Designing a nanobody against a bacterial Imm33-like domain

The site on this bacterial Imm33-like domain-containing protein poses a mixed chemical problem. Its strands display aromatic and aliphatic side chains beside charged ones, and its loops are rich in serine, glycine and acidic residues. A binder has to cover the nonpolar surface while accommodating the polar groups around it.

Target sequence: MQNAARTLPNARQKQTCDKYQLPQHPPEDMVAIALDTLQSSPIYGTRIALPENGTISWFIHCGEHSSESGFYQALHTCHLEDTLPEVVPYLFLPEGTKFIIDRAGYEDVWTDETE

Starting nanobody: QVQLQESGGGLVQPGSSLRLSCAASGFTFSKYDMHWVRQAPGKGPEWVSIINRDGSRKNYATSVKGRFSISRDNPSKTLYLQMNSLRPEDSAVYYCARYDSSDEEDNGGPGWKYYRGQGTQVTVSS

Here is the predicted structure of the unmutated complex.
């Protein structure tokens, strides 16, 4: 086992994976997060397959996405509890997962499907 | 291709009600969360409301909560926004939107793509 704090989900993280019938997949040490957007709603998350040169799979922003350079910043995953605690229950969802949540109980979680 | 067409806007007095509709085509409507967004002259877009795929979960911006109601009819591929107790600050172009991540990378991560129609103008005279 690697670091127990990052390889073992808490109760809410287990519950989220179980609710959607998805396997548990520990997050990396870092997430990409648009820190300038934290006051907006809704909250969006996408977990991509790690690219050949990448070490970040989670990309999180709030409100409108921007293509402007520097939109995402790297943040240690363990700092999300203080920075944007609403996303913490979703961090063990596997690659390919997307979510839309807010700060008032809205939740939608899905994986990409071929149409 | 994704197509969204909003309708139902108009010029009304404060306190009036309007019901906006959005006809969707070119995608499996029932598989996507849908949003209403509005834009007043000289301002950036403002998120108004969201509804999930089967209509069981909804939420609203604080400025409209209690006055606006979002709904959807998946068989007819139609999204609605019932707007009650309208105020002058509700004046804007209203768009229905599908907002989801795209396959294209943007800044080293997933891009997000915003599908919306041409909008419908709501004007509430003061």
């Amino acid at each position: 086992m690697q670091n127990a704090a990052r390889t073992l989900p808490n109760a809410r993280q287990k519950q989220t994976c179980d609710k959607y019938q998805l396997p548990q997949h520990p997050p990396e040490d870092m997430v990409a997060i648009a820190l300038d957007t934290l006051q907006s709603s809704p909250i969006y998350g996408t977990r991509i397959a790690l690219p050949e040169n990448g070490t970040i799979s989670w990309f999180i922003h709030c409100g409108e996405h921007s293509s402007e350079s520097g939109f995402y910043q790297a943040l240690h995953t363990c700092h999300l509890e203080d920075t944007l605690p609403e996303v913490v229950p979703y961090l063990f969802l596997p690659e390919g997962t997307k979510f839309i949540i807010d700060r008032a109980g809205y939740e939608d979680v899905w994986t990409d499907e071929t149409e | 291709q994704v197509q969204l067409q909003e309708s139902g806007g108009g010029l009304v007095q404060p306190g009036s009600s309007l019901r906006l509709s959005c006809a969707a085509s070119g995608f499996t409507f029932s598989k996507y969360d849908m949003h209403w967004v509005r834009q007043a002259p000289g301002k950036g877009p403002e998120w108004v409301s969201i509804i999930n795929r089967d209509g069981s979960r909804k939420n609203y911006a604080t400025s409209v909560k209690g006055r606006f109601s979002i709904s959807r009819d998946n068989p007819s591929k139609t999204l609605y926004l019932q707007m009650n107790s309208l105020r002058p600050e509700d004046s804007a172009v209203y768009y229905c939107a599908r907002y989801d991540s795209s396959d294209e990378e943007d800044n080293g991560g997933p891009g997000w793509k915003y599908y919306r129609g041409q909008g419908t103008q709501v004007t509430v005279s003061s």

Residues are numbered sequentially along each chain, without an antibody numbering scheme. All structures and binding effects here are computed rather than measured.

The first step is D33R, in CDR1. Binder Asp33 rests against target Ile100, hydrogen bonds to target Tyr106 and lies near the like charge of target Asp108. The D33R variant is predicted to be a far better binder than the starting design and is carried forward. Arg33 forms salt bridges with the target's Asp108 and Glu115 and lies against its Trp110, while binder Arg53 gives up its contacts with Asp108 and Trp110. Turning a repulsion into an attraction probably explains the gain.

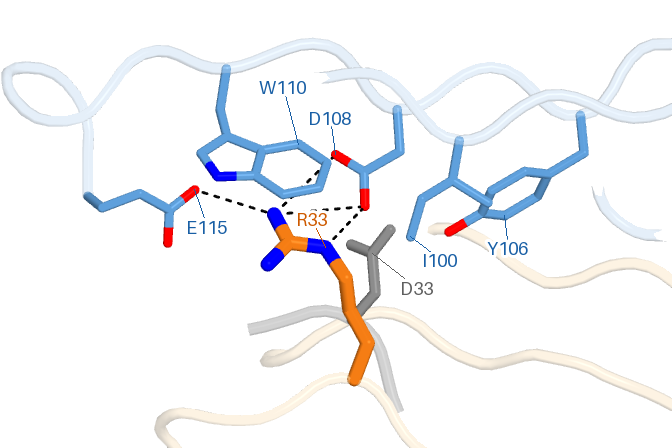
D33R, with the old side chain in gray, the new one in orange, and target Ile100, Tyr106, Asp108, Trp110 and Glu115 in blue. Dashes in these pictures mark polar contacts in a single prediction; a bond that most other predictions lack is treated as absent in the text.

I50L changes a CDR2 isoleucine that touches target Ile100 and Tyr106. This variant shows a large loss in predicted affinity, so Ile50 stays. Leu50 keeps the tyrosine contact but loses the one with Ile100. The two side chains are equally large, which suggests that the position of the branch matters for fitting this nonpolar patch.

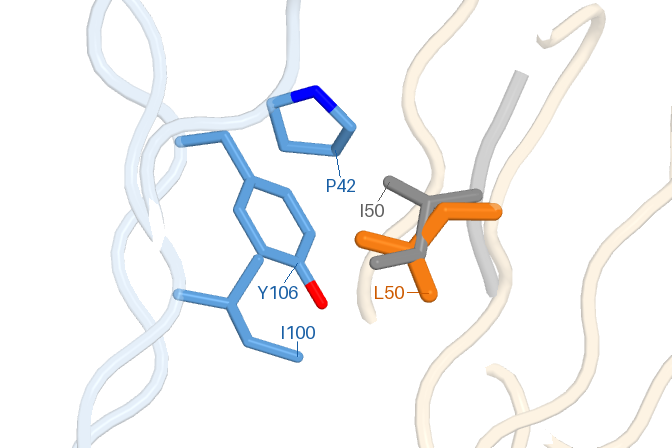
I50L beside target Pro42, Ile100 and Tyr106.

N107F replaces a CDR3 asparagine that hydrogen bonds to the target backbone at Ser66, Ser67 and Glu68 and touches target Tyr72. The model indicates essentially unaltered binding, and the edit is not kept. Phe107 finds no lasting contact with the target. The asparagine's hydrogen bonds may bring little net benefit, perhaps because water can satisfy the same groups.

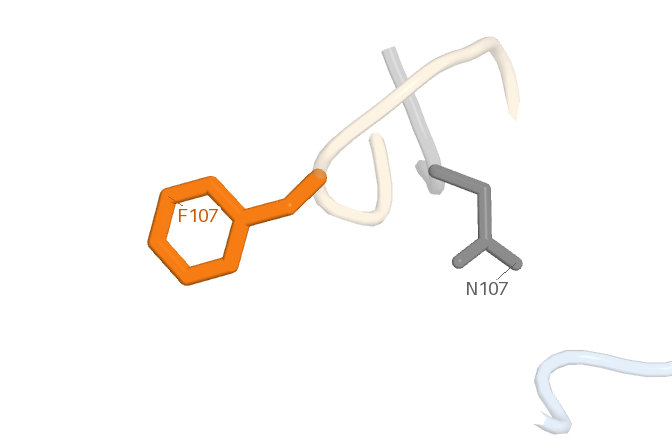
N107F, with the old binder laid onto the new pose and no target residue near enough to draw.

R33M exchanges the binder arginine that pairs with target Asp108 and Glu115 and touches target Trp110. The edit is predicted to weaken the interaction greatly, and Arg33 remains. Met33 contacts target Ile100 and Trp110 but cannot form salt bridges. A long, flexible side chain apparently does not suffice without the charge.

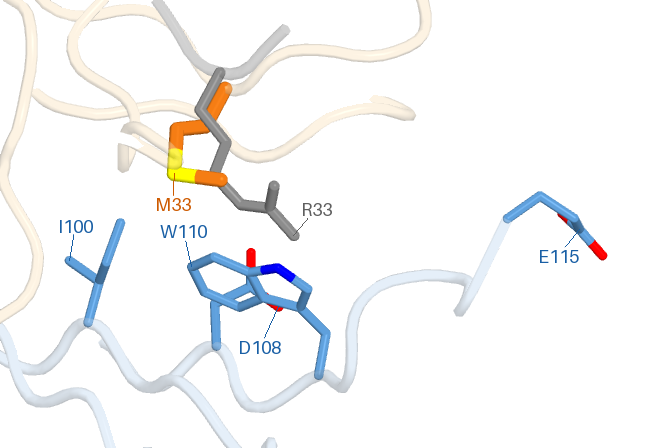
R33M among target Ile100, Asp108, Trp110 and Glu115.

R33H puts histidine in place of the same arginine, between the target's two carboxylates and its Trp110. With the best design so far as the baseline, R33H lowers predicted affinity and is dropped. His33 touches target Ile100 and Trp110 and pairs with neither acid, probably because it is shorter than arginine and mostly uncharged at neutral pH.

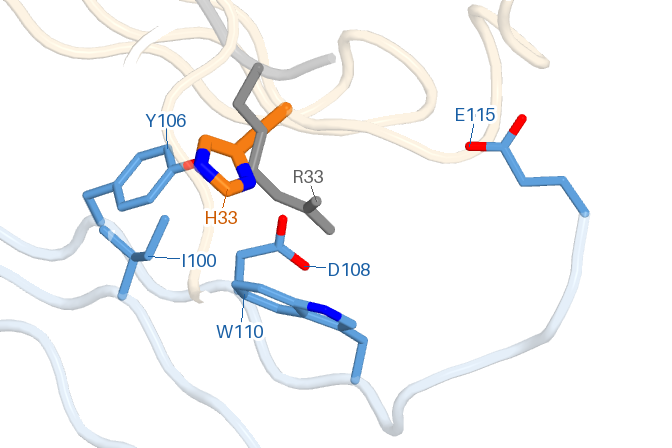
R33H with target Ile100, Tyr106, Asp108, Trp110 and Glu115.

The next step is K58F/N59D/N107G. In CDR2, Lys58 only grazes target Tyr106, while Asn59 rests on that ring and hydrogen bonds to target Asp102 and the backbone of target Ala104. Binder Asn107 holds the target backbone from Ser66 to Glu68. In the prediction, this variant looks like a better binder than the best design so far, and all three edits are carried forward.

Phe58 still only grazes Tyr106. Asp59 touches Tyr106 and Asp102, despite sharing the latter's charge. Gly107 makes only faint contacts, but binder Asp106 and Pro110 gain backbone hydrogen bonds to target His65 and Tyr72, respectively. Glycine may let CDR3 settle against the target loop, although this step alone cannot apportion the credit.

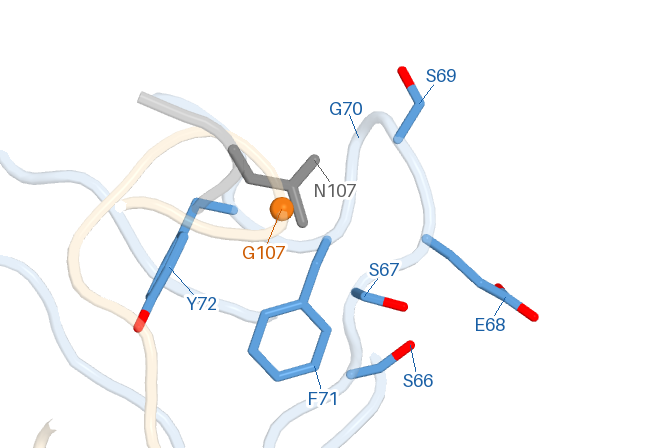
N107G beside the target loop from Ser66 to Tyr72.

R33P alters the binder arginine, which now lies against target Ile100 and Trp110 while bridging Asp108 and Glu115. The computed result is a loss in affinity, and the edit is set aside. Pro33 keeps only the Trp110 contact. Binder Thr28 gains hydrogen bonds to target Glu113, and binder Tyr32 meets Trp110, which may partly offset the missing salt bridges.

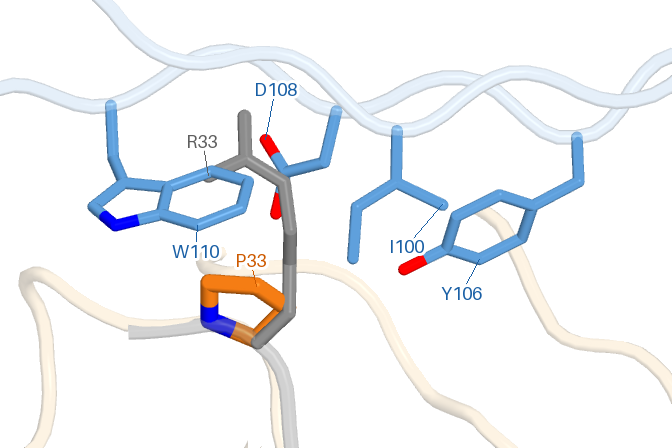
R33P, with the old binder laid onto the new pose, near target Ile100, Tyr106, Asp108 and Trp110.

R33L substitutes leucine for that arginine, with its two acidic and two nonpolar partners. The model gives strongly impaired binding, so arginine is retained. Leu33 touches target Ile100 and Asp108, and binder Arg53 picks up a salt bridge to Asp108. A positive charge supplied from CDR2 seems unable to replace one at position 33.

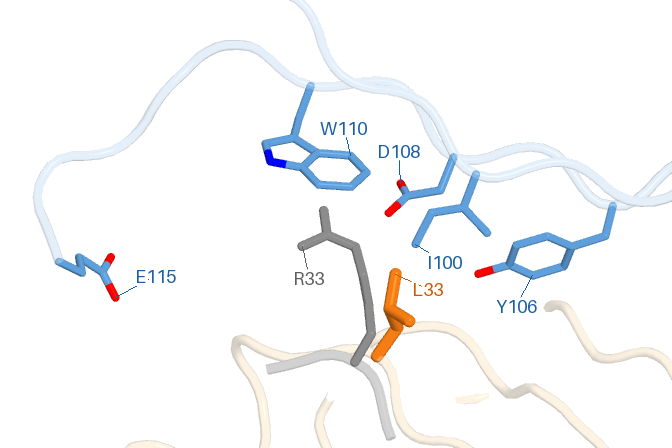
R33L amid target Ile100, Tyr106, Asp108, Trp110 and Glu115.

P110T edits a CDR3 proline that sits on target Thr46 and Phe59 and makes backbone hydrogen bonds to target His65 and Tyr72. It is expected to weaken the interaction and is not adopted. Thr110 touches target Ile48 and Phe59 but lacks those hydrogen bonds, and binder Asp106 loses contacts with target His65 and Ser67. The proline ring probably holds CDR3 in a shape that suits this target loop.

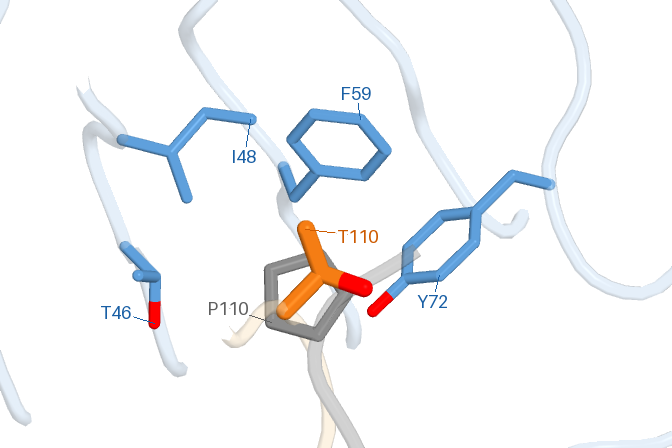
P110T against target Thr46, Ile48, Phe59 and Tyr72.

W112L replaces the CDR3 tryptophan that lies against target Tyr44, His61 and His65. Relative to the best design so far, it lowers modelled affinity, and Trp112 stays. Leu112 touches target Tyr44, Ile100 and Trp110, and its backbone hydrogen bonds to His61. Meanwhile binder Tyr99 loses its hydrogen bonds to target His61, Gly63 and His65. The broad indole may both cover the histidines and keep Tyr99 in position.

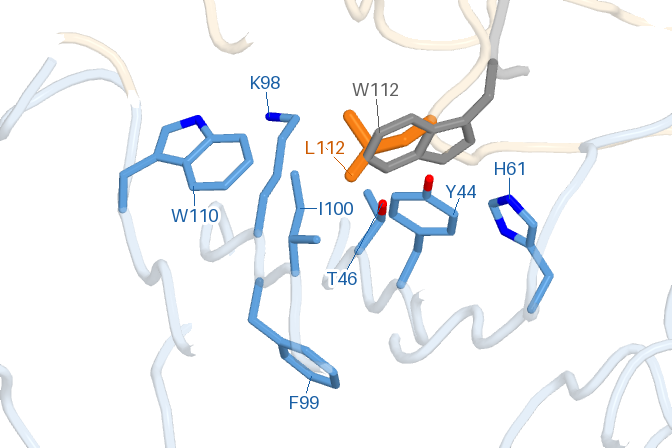
W112L with target residues including Tyr44, His61, Ile100 and Trp110.

R33D/D59M/G108V spans all three CDRs. Beforehand, binder Arg33 pairs with target Asp108 and Glu115, binder Asp59 touches target Asp102 and Tyr106, and binder Gly108 skims target Phe59 and Tyr72. The variant is predicted to be a far worse binder than the best design so far and is discarded. Asp33 faces the like charge of Asp108, Met59 adds a contact with target Pro42, and Val108 remains peripheral. The charge reversal is a likely contributor, given the first step, but the other edits are not tested separately.

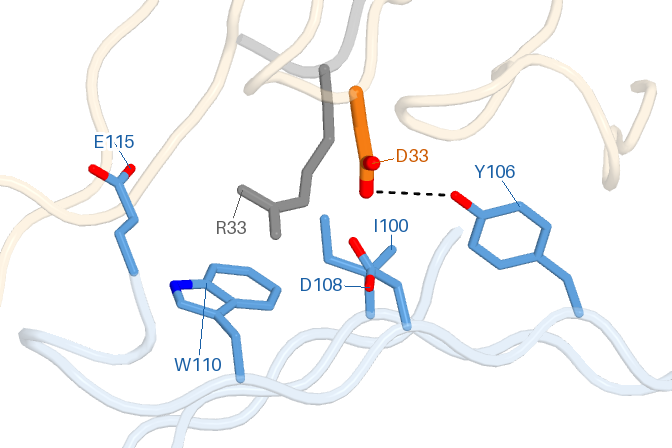
R33D near target Ile100, Tyr106, Asp108, Trp110 and Glu115.

G107L adds a side chain where the binder's glycine lightly brushes the target loop between Ser66 and Tyr72. The variant shows a loss in computed affinity, so Gly107 is kept. Leu107 has no stable target partner, and binder Asp106 loses its hold on target His65. This fits the idea that glycine helps through the backbone shape it allows its neighbours.

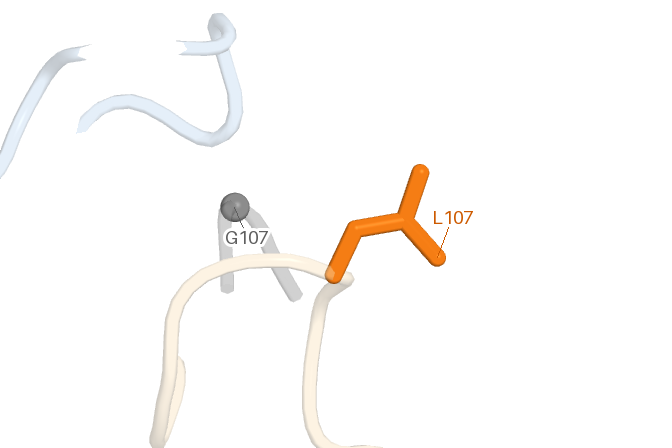
G107L, with the old binder laid onto the new pose and no target residue within drawing range.

Y114L changes a CDR3 tyrosine that rests against target Glu64. The model reports improved binding, and the edit joins the best design so far. Leu114 hardly reaches Glu64 and no new interaction appears, so the contacts do not explain the gain.

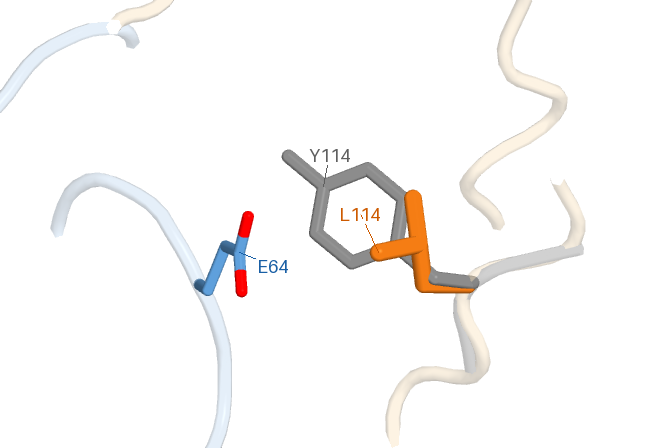
Y114L beside target Glu64.

F58K restores the original lysine where binder Phe58 has only a glancing contact with target Tyr106. The edit is predicted to weaken the interaction, and Phe58 stays. Lys58 is just as marginal, but binder Arg33 loses its salt bridge to target Glu115. This reversion isolates a benefit from phenylalanine, probably an indirect one.

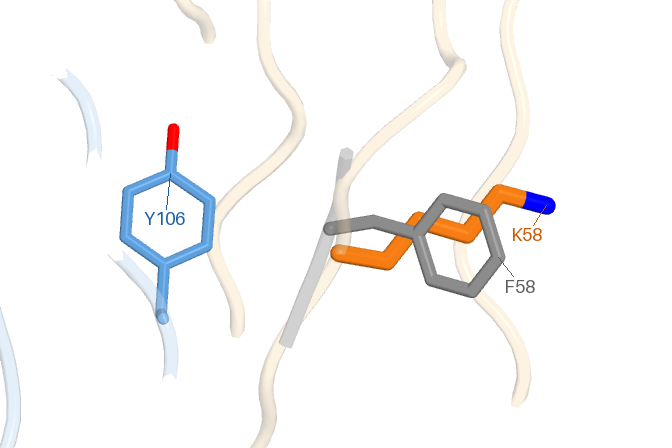
F58K beside target Tyr106.

F58T places a small polar residue at the same binder position, on the fringe of target Tyr106. Against the best design so far, it lowers predicted affinity and is not kept. Thr58 also scarcely meets the tyrosine, while binder Arg33 loses contact with target Ile100. Both replacements of Phe58 alter an Arg33 contact, hinting that the ring helps position the binder, though its own contacts do not show how.

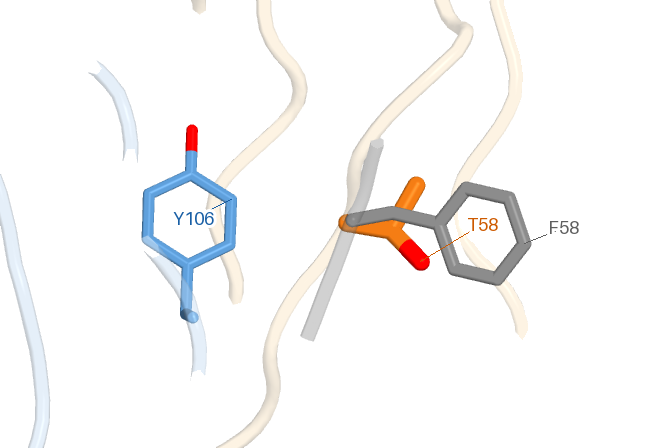
F58T beside target Tyr106.

The best design overall is D33R/K58F/N59D/N107G/Y114L. It is predicted to bind far better than the starting nanobody, and its interface is modelled with confidence.

Final sequence: QVQLQESGGGLVQPGSSLRLSCAASGFTFSKYRMHWVRQAPGKGPEWVSIINRDGSRFDYATSVKGRFSISRDNPSKTLYLQMNSLRPEDSAVYYCARYDSSDEEDGGGPGWKLYRGQGTQVTVSS

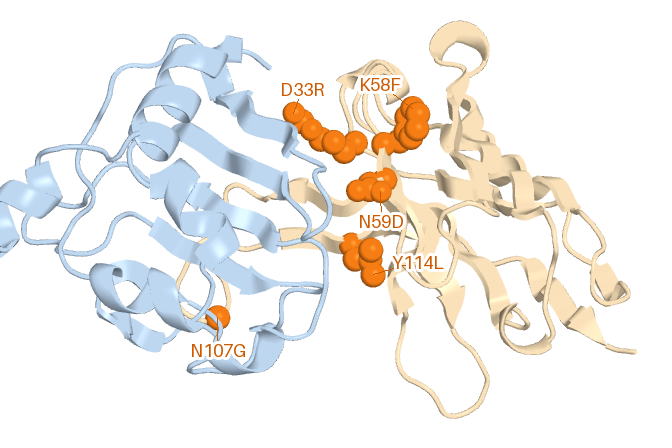
The whole final complex, with the target in pale blue, the binder in pale orange and the side chains that differ from the start as orange spheres.

The predictions favor, above all, arginine at binder position 33, where it can pair with target Asp108 and Glu115 while covering Ile100 and Trp110. Aspartate, methionine, leucine, histidine and proline all fare worse there. In CDR2, they favor isoleucine over leucine at 50, spanning target Ile100 and Tyr106, and phenylalanine over lysine or threonine at 58. Binder Asp59 is accommodated, but its own contribution is unknown.

In CDR3, the predictions favor Pro110 against target Thr46 and Phe59, and the large aromatic Trp112 against target Tyr44, His61 and His65, with the hydrogen bonds of binder Tyr99 intact. They also prefer glycine to leucine at 107 and, for unclear reasons, leucine to tyrosine at 114. The edits to avoid are those that remove the positive charge facing the target's acidic pair, loosen the fit on its nonpolar patch, or draw CDR3 away from the target loop around His65.